The target is a DUF1904 domain-containing protein from Bacteria candidate phyla.

Target sequence: MPTVNLYFVQQKNSKELQFFVPKLKEFLAEKLTCGDVKLTTKEISVRFIQVSGGEMIGRVELEITAHSFSERVQKQDEICREVMAYIKENLPSVGDVKVWLKLCELGHSW

Starting nanobody, numbered sequentially along the chain: DVQLQASGGGSVQAGGSLRLSCVASQNLDKFVTLGWYRQVPGSQRERVALILPEFAHYAGSVEGRFTISRDNAKNSIYLQMNNLKPEDSAVYYCRAYRLTPYWGQGTQVTVSS

The two are predicted to dock like this:
């Protein structure tokens, strides 16, 4: 079950980001699907996290956590680049976007 | 697959107006963004206008002169172009983006000084 933490300092169009969330989930479900069992948007959690301080390397930073399947590991940098491009192509107002994909063993309650 | 049919291009004098139309073969709500791009021979295709459900974005060179809109009932996207300038001359392409971009065939706009 993937989770996404979306970090930002201040964003003029936070409502635009909110409208984008269902589309981002759809994209991630497609890119993170492994084998014949399709990942659904209901299995992806997206959270907005306003950063009160510090120095970020992007205007928006995405931290994606998901199970470490071999197919994902083999394409991990490609997935990050595709997510970044998807956001840049559809939300030009957000500026520079950085994406991390953290693949690990995950337990979950469901 | 998604098909987009662009129309409405033509020749006009500087200061004039044109309205471009693009008809999609699918419901517009299936797409993330809908947009218009333009290309002059020898250059890369550049974004002119982009629309999300409640938000529009414009290139700086067309802001205030161009308006993008959509009509979901007609599966159509429009670009109203006012106060046209010779530098607006280009082939205009509509784009609909879901998981990948889909492009129309283009319509030529020519603005004479």
């Amino acid at each position: 079950m993937p989770t996404v933490n979306l970090y930002f300092v201040q964003q003029k169009n936070s409502k635009e980001l909110q409208f984008f969330v269902p589309k981002l989930k759809e994209f991630l479900a497609e890119k993170l699907t492994c084998g014949d069992v399709k990942l659904t948007t209901k299995e992806i959690s997206v959270r907005f996290i306003q950063v009160s301080g510090g120095e970020m390397i992007g205007r928006v930073e995405l931290e994606i956590t998901a199970h470490s399947f071999s197919e994902r590991v083999q394409k991990q940098d490609e997935i990050c680049r595709e997510v970044m491009a998807y956001i840049k192509e559809n939300l030009p107002s957000v500026g520079d976007v950085k994406v991390w994909l953290k693949l690990c063993e995950l337990g979950h309650s469901w | 697959d998604v098909q987009l049919q662009a129309s409405g291009g033509g020749s006009v004098q500087a200061g004039g107006s044109l309205r471009l139309s693009c008809v999609a073969s699918q419901n517009l709500d299936k797409f993330v963004t809908l947009g218009w791009y333009r290309q002059v021979p020898g250059s890369q295709r550049e974004r002119v206008a982009l629309i999300l459900p409640e938000f529009a974005h414009y290139a700086g060179s067309v802001e205030g002169r161009f308006t993008i809109s959509r009509d979901n009932a007609k599966n159509s996207i429009y670009l109203q172009m006012n106060n046209l300038k010779p530098e607006d001359s280009a082939v205009y392409y509509c784009r609909a983006y879901r998981l990948t971009p889909y492009w129309g065939q283009g319509t030529q706009v020519t603005v004479s000084s």

All structures and binding changes here are computed rather than measured, with each outcome reflecting how a model judges the variant's interface.

## Variant 1: position 99

We begin in the binder's CDR3 loop with leucine 99 to glutamine, which is predicted to weaken binding greatly. Leu99 rests against the target's Phe27 and Glu30, and with glutamine the model cannot place the binder reliably. A polar amide is probably a poor partner for that aromatic ring. The starting design remains our reference, the best design so far.

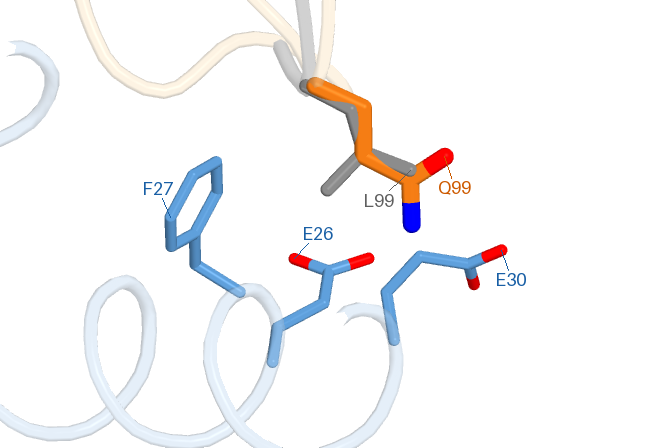
Leucine 99 to glutamine, overlaid on the reference pose, with the old side chain gray, the new one orange, and target Glu26, Phe27 and Glu30 blue. Dashes in these pictures mark polar contacts in a single prediction; the description keeps to bonds found in a majority of the models.

## Variant 2: position 33

In CDR1, threonine 33 to serine is predicted to be neutral. Both side chains touch the target's Asn90 and hydrogen-bond to it. Serine keeps the hydroxyl and drops the methyl group, so the methyl seems to add little. The reference keeps threonine.

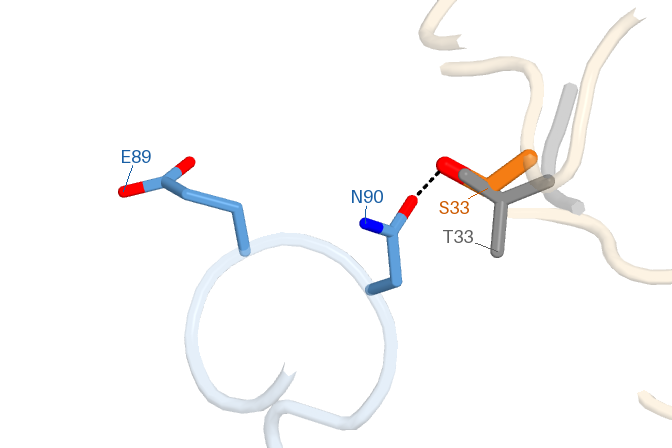
Threonine 33 to serine, beside target Glu89 and Asn90.

## Variant 3: positions 31 and 54

Now we pair phenylalanine 31 to glutamine in CDR1 with glutamate 54 to glycine in CDR2, and the variant ranks far worse. In the reference, Phe31 only grazes the target's Lys23, while Glu54 leans on target Phe19. The variant has no dependable binding geometry. Glycine removes a side chain and may loosen the loop, but either edit could be responsible.

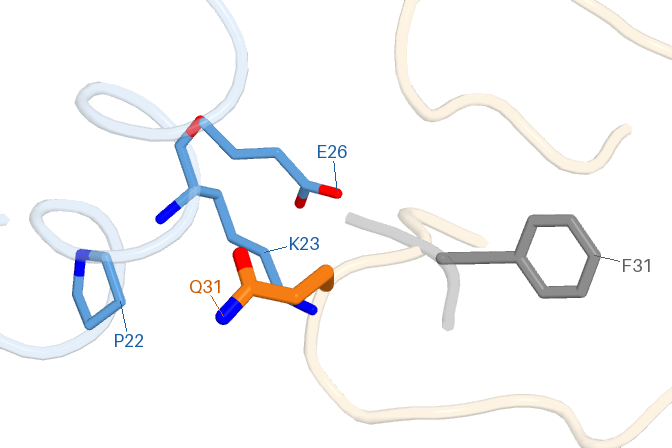
Phenylalanine 31 to glutamine, overlaid on the reference pose near target Pro22, Lys23 and Glu26.

## Variant 4: position 97

With tyrosine 97 to methionine in CDR3, the modelled interaction gets much weaker. The binder's Tyr97 lies against Tyr86, Glu89 and Asn90 on a target helix. With methionine, the binder's placement becomes uncertain, suggesting that a flexible chain cannot stand in for the broad, rigid ring.

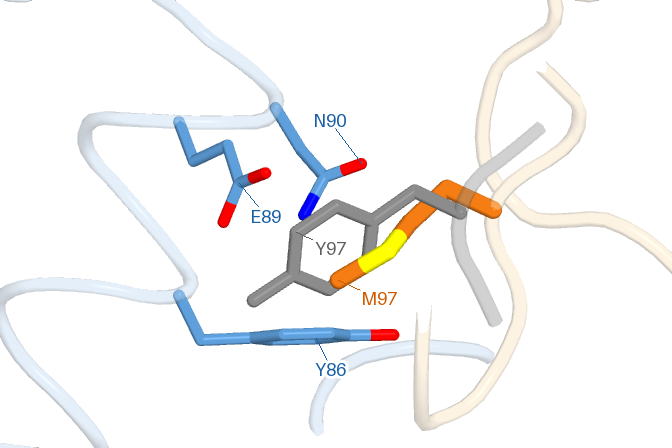
Tyrosine 97 to methionine, with target Tyr86, Glu89 and Asn90.

## Variant 5: position 57

In CDR2, histidine 57 to glutamine is predicted to be strongly deleterious. His57 hydrogen-bonds to the target's Glu16 and sits against its Pro92. Glutamine keeps the proline contact but bonds to target Ser93 instead. Elsewhere, binder Phe55 leaves target Lys15, and binder Arg98 loses its salt bridge to target Glu26. Hydrogen bonds are not interchangeable, and the one to Glu16 may help orient the whole binder.

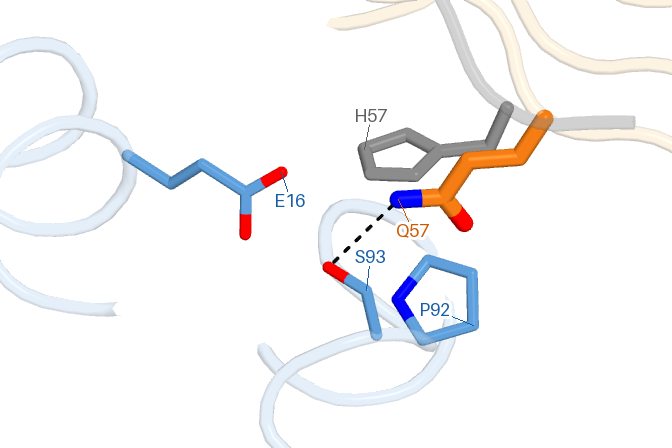
Histidine 57 to glutamine, with target Glu16, Pro92 and Ser93.

## Variant 6: positions 32 and 98

Valine 32 to alanine in CDR1, together with arginine 98 to tyrosine in CDR3, is predicted to strengthen binding. Ala32 gives up valine's contact with target Phe20 but still meets Lys23, Tyr86 and Asn90. Tyr98 merely brushes target Glu26, where arginine had a salt bridge. Meanwhile, binder Lys30 gains a backbone hydrogen bond to target Lys23.

Perhaps the smaller alanine lets CDR1 settle closer, though we cannot credit either edit alone. Both go into the new reference.

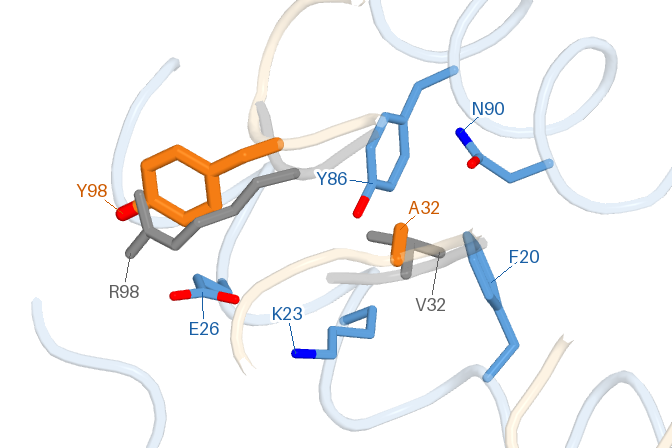
Valine 32 to alanine and arginine 98 to tyrosine, with target Phe20, Lys23, Glu26, Tyr86 and Asn90.

## Variant 7: positions 31 and 50

Next come phenylalanine 31 to leucine in CDR1 and leucine 50 to tryptophan in CDR2, a pair that ranks far worse. Leu31 engages the target more than phenylalanine does, touching Pro22 and Lys23 and making a backbone hydrogen bond to the latter. Trp50 keeps target Pro92 but loses Asn90.

Binder Thr33 and Tyr98 also gain contacts with target Lys23, while binder Asp29, Lys30 and Ala32 lose theirs. The new contacts apparently do not make up for the disturbed arrangement.

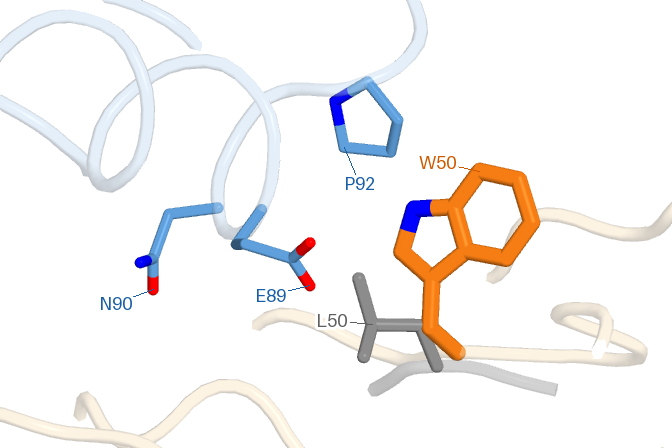
Leucine 50 to tryptophan, beside target Glu89, Asn90 and Pro92.

## Variant 8: position 97

Tyrosine 97 to alanine is predicted to weaken binding sharply. The ring that covers the target's Tyr86, Glu89 and Asn90 shrinks to a methyl group, and no trustworthy complex emerges. Alanine is probably too short to span that stretch of helix.

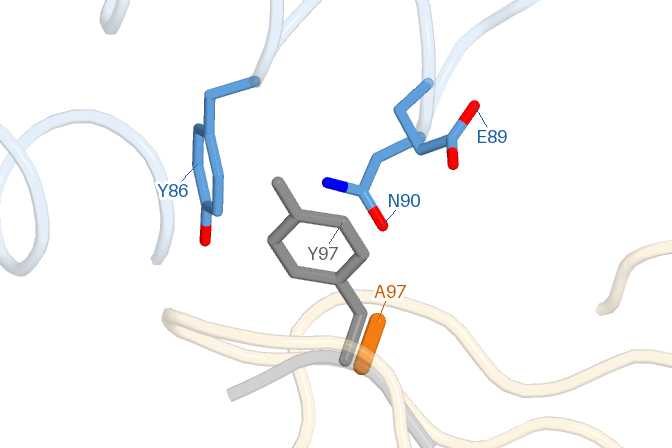
Tyrosine 97 to alanine, facing target Tyr86, Glu89 and Asn90.

## Variant 9: position 97

At the same site, tyrosine 97 to arginine ranks far worse. Arginine could in principle pair with target Glu89, one of tyrosine's neighbours, yet the model finds no convincing way to seat the binder. A complementary charge seems no substitute for the ring's shape.

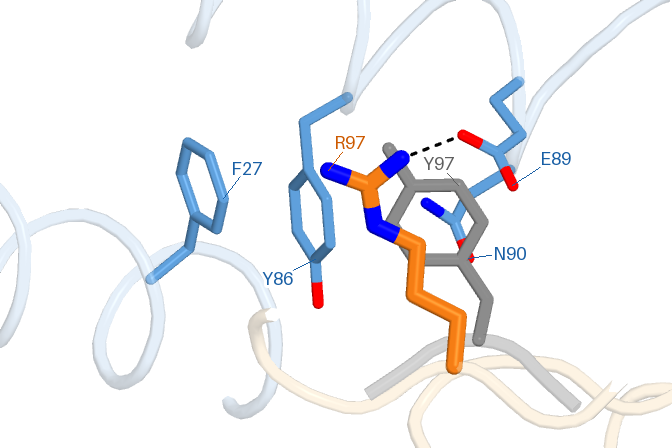
Tyrosine 97 to arginine, with target Phe27, Tyr86, Glu89 and Asn90.

## Variant 10: positions 57 and 97

When histidine 57 to lysine joins tyrosine 97 to asparagine, the modelled interaction gets far weaker. The edits remove both the imidazole linking target Glu16 and Pro92 and the ring lying along target Tyr86, Glu89 and Asn90. The resulting structure is too uncertain to read, and we cannot divide the effect between the edits.

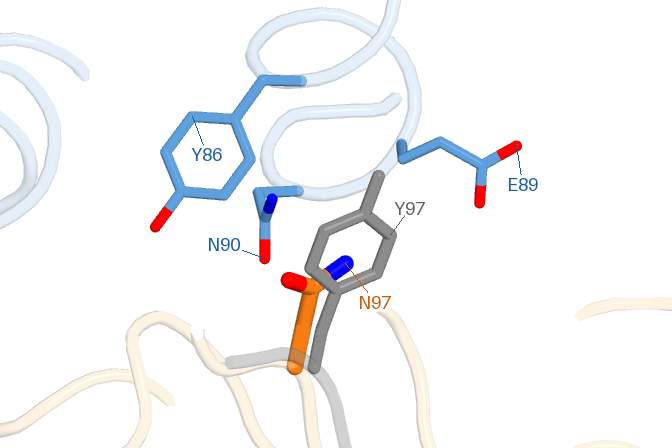
Tyrosine 97 to asparagine, near target Tyr86, Glu89 and Asn90.

## Variant 11: position 95

In CDR3, arginine 95 to tyrosine is predicted to be highly deleterious. Arg95 holds the target's Glu89 through a salt bridge to its side chain and a hydrogen bond to its backbone. Uncharged tyrosine cannot form that bridge, which may be why the binder no longer has a well-defined placement.

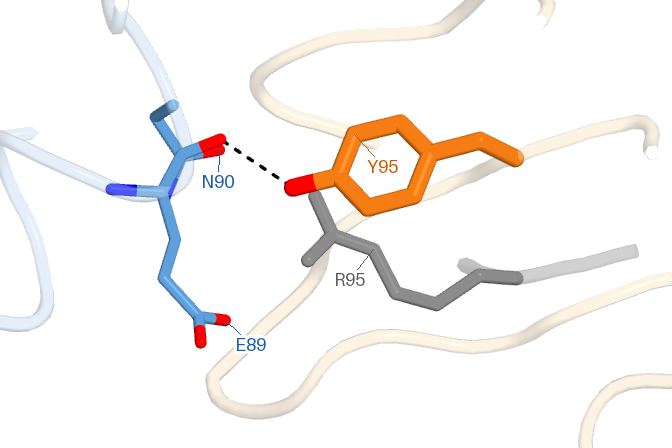
Arginine 95 to tyrosine, beside target Glu89 and Asn90.

## Variant 12: positions 31 and 33

Back in CDR1, phenylalanine 31 to tryptophan with threonine 33 to glutamine ranks much worse. Phe31 hardly reaches target Lys23, whereas Thr33 hydrogen-bonds to target Asn90. Both replacements are larger, and glutamine might overfill a site that accepts threonine or serine. With two edits and no reliable complex, that remains a guess.

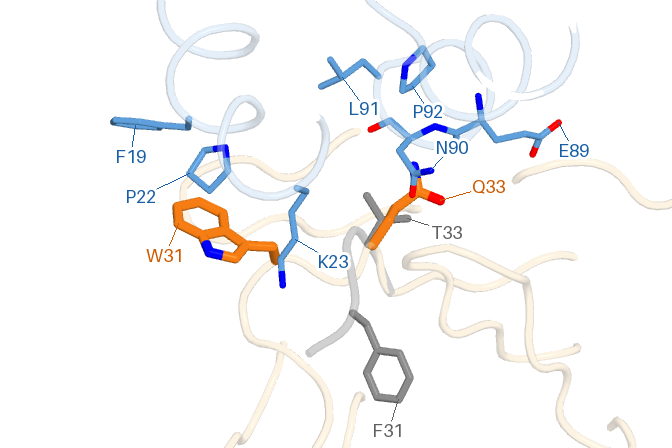
Phenylalanine 31 to tryptophan and threonine 33 to glutamine, overlaid on the reference pose near target residues including Phe19, Lys23 and Asn90.

## Variant 13: position 53

In CDR2, proline 53 to alanine is predicted to be beneficial. The proline makes no consistent contact with the target, but alanine rests on target Phe19, and the binder's neighbouring Leu52 now reaches target Phe19 and Phe20. In exchange, binder Glu54 leaves Phe19, and binder Ala32 leaves target Tyr86.

Proline restricts the backbone, so replacing it plausibly lets the loop turn nonpolar side chains toward this aromatic patch. This variant becomes the reference.

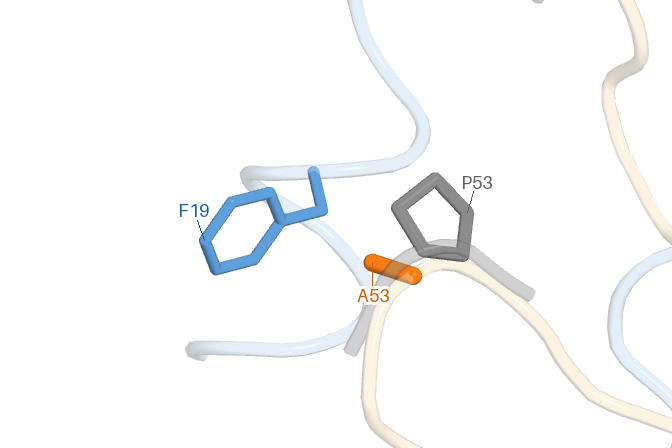
Proline 53 to alanine, next to target Phe19.

## Variant 14: positions 97 and 98

Tyrosine 97 to leucine plus tyrosine 98 to lysine is predicted to weaken binding greatly. Leu97 retains target Tyr86 but not Glu89 or Asn90. In the current reference, Tyr98 lies against target Glu26 and hydrogen-bonds to it; lysine instead makes a backbone hydrogen bond to target Tyr86.

Binder Thr33 gains a backbone hydrogen bond to target Asn90, but binder Ala32 and Leu50 lose that residue, and framework Arg47 loses target Pro92. The disturbance seems to spread well beyond CDR3.

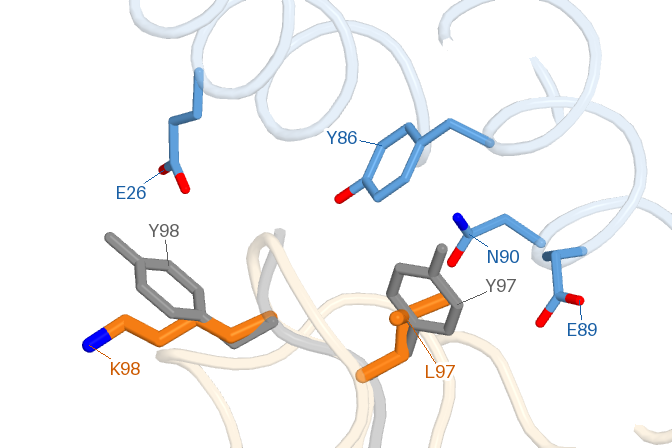
Tyrosine 97 to leucine and tyrosine 98 to lysine, with target Glu26, Tyr86, Glu89 and Asn90.

## Variant 15: position 29

With aspartate 29 to leucine in CDR1, the modelled interaction gets much weaker. Asp29 has a backbone hydrogen bond to target Lys23, while leucine has no lasting target contact. Binder Phe31 and Thr33 now bond to Lys23, and Phe31 meets target Phe19. However, binder Ala32 loses Lys23, and both it and binder Leu50 lose target Asn90. Aspartate may support the loop's shape, with a charge that suits the nearby lysine.

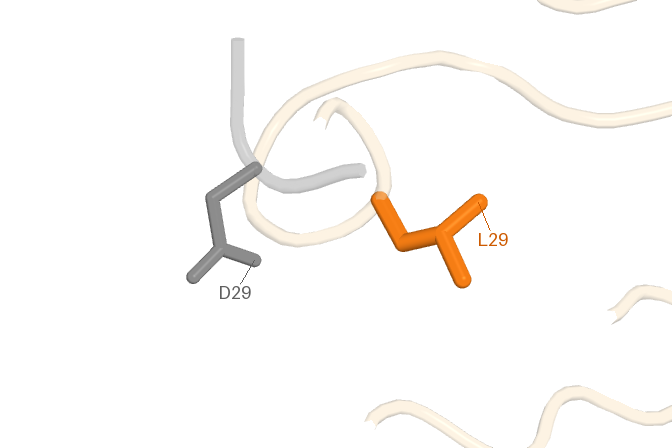
Aspartate 29 to leucine, with no target residue close enough to be drawn.

## Variant 16: position 95

Arginine 95 to tyrosine returns, now on the reference carrying Ala53, and it ranks far worse. This time we can read the contacts: tyrosine touches target Glu89 and hydrogen-bonds to it, but the salt bridge is gone. Binder Thr33 and Arg47 gain hydrogen bonds, while binder Arg47, Leu50 and Leu52 lose target Pro92, Asn90 and Phe19, respectively. The same outcome on two backgrounds suggests that arginine's charge and reach matter here.

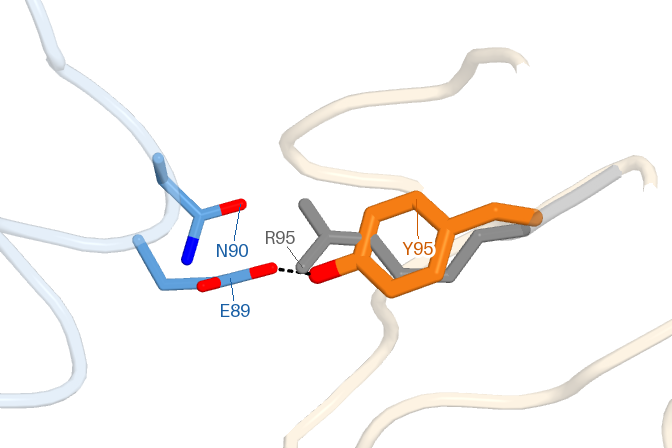
Arginine 95 to tyrosine, with target Glu89 and Asn90.

## Variant 17: positions 33 and 97

Threonine 33 to glutamate, combined with tyrosine 97 to glutamine, is predicted to be strongly deleterious. Both original residues meet target Asn90, and without them the model cannot position the binder with confidence. Glutamate might be repelled by target Glu89, but losing the Tyr97 ring could be enough by itself.

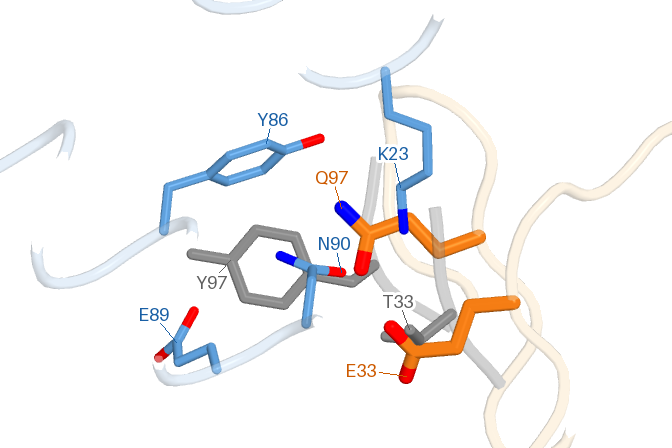
Threonine 33 to glutamate and tyrosine 97 to glutamine, with target Lys23, Tyr86, Glu89 and Asn90.

## What the predictions favor

The best design overall is variant 13, carrying valine 32 to alanine, proline 53 to alanine and arginine 98 to tyrosine. It ranks far better than the start, and its interface is predicted with confidence.

Final sequence: DVQLQASGGGSVQAGGSLRLSCVASQNLDKFATLGWYRQVPGSQRERVALILAEFAHYAGSVEGRFTISRDNAKNSIYLQMNNLKPEDSAVYYCRAYYLTPYWGQGTQVTVSS

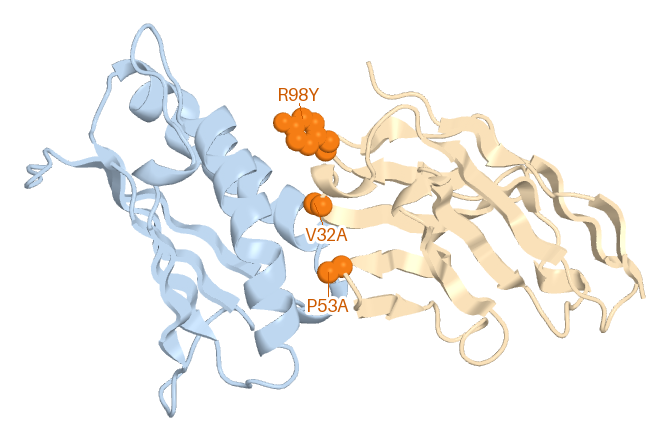
The whole final complex, with the target pale blue, the binder pale orange, and side chains that differ from the start as orange spheres.

So what does this target want from a binder? Along the target helix bearing Tyr86, Glu89 and Asn90, the predictions favor tyrosine at binder position 97, positively charged arginine at 95 and a small hydroxyl side chain at 33. Every replacement tried for Tyr97 ranks far worse, although none is aromatic. Binder Arg47, Leu50 and His57 gather around target Pro92, with the histidine also bonding to target Glu16.

The target's Phe19 and Phe20 appear to suit a nonpolar CDR2 surface, supplied by Leu52, Ala53 and Phe55, and its Phe27 is similarly met by binder Leu99. Target Lys23 takes backbone hydrogen bonds from binder Asp29 and Lys30. The binder's small Ala32 and aromatic Tyr98 are favored as a pair.

The predictions argue against proline at binder position 53, glutamine at 57 or 99, leucine at 29 and tyrosine at 95. Larger residues at 33 and 50 are also suspect, though they appear only alongside other edits. Above all, the predictions favor adding nonpolar contact while preserving the existing hold on the target's Lys23, Glu89 and Asn90.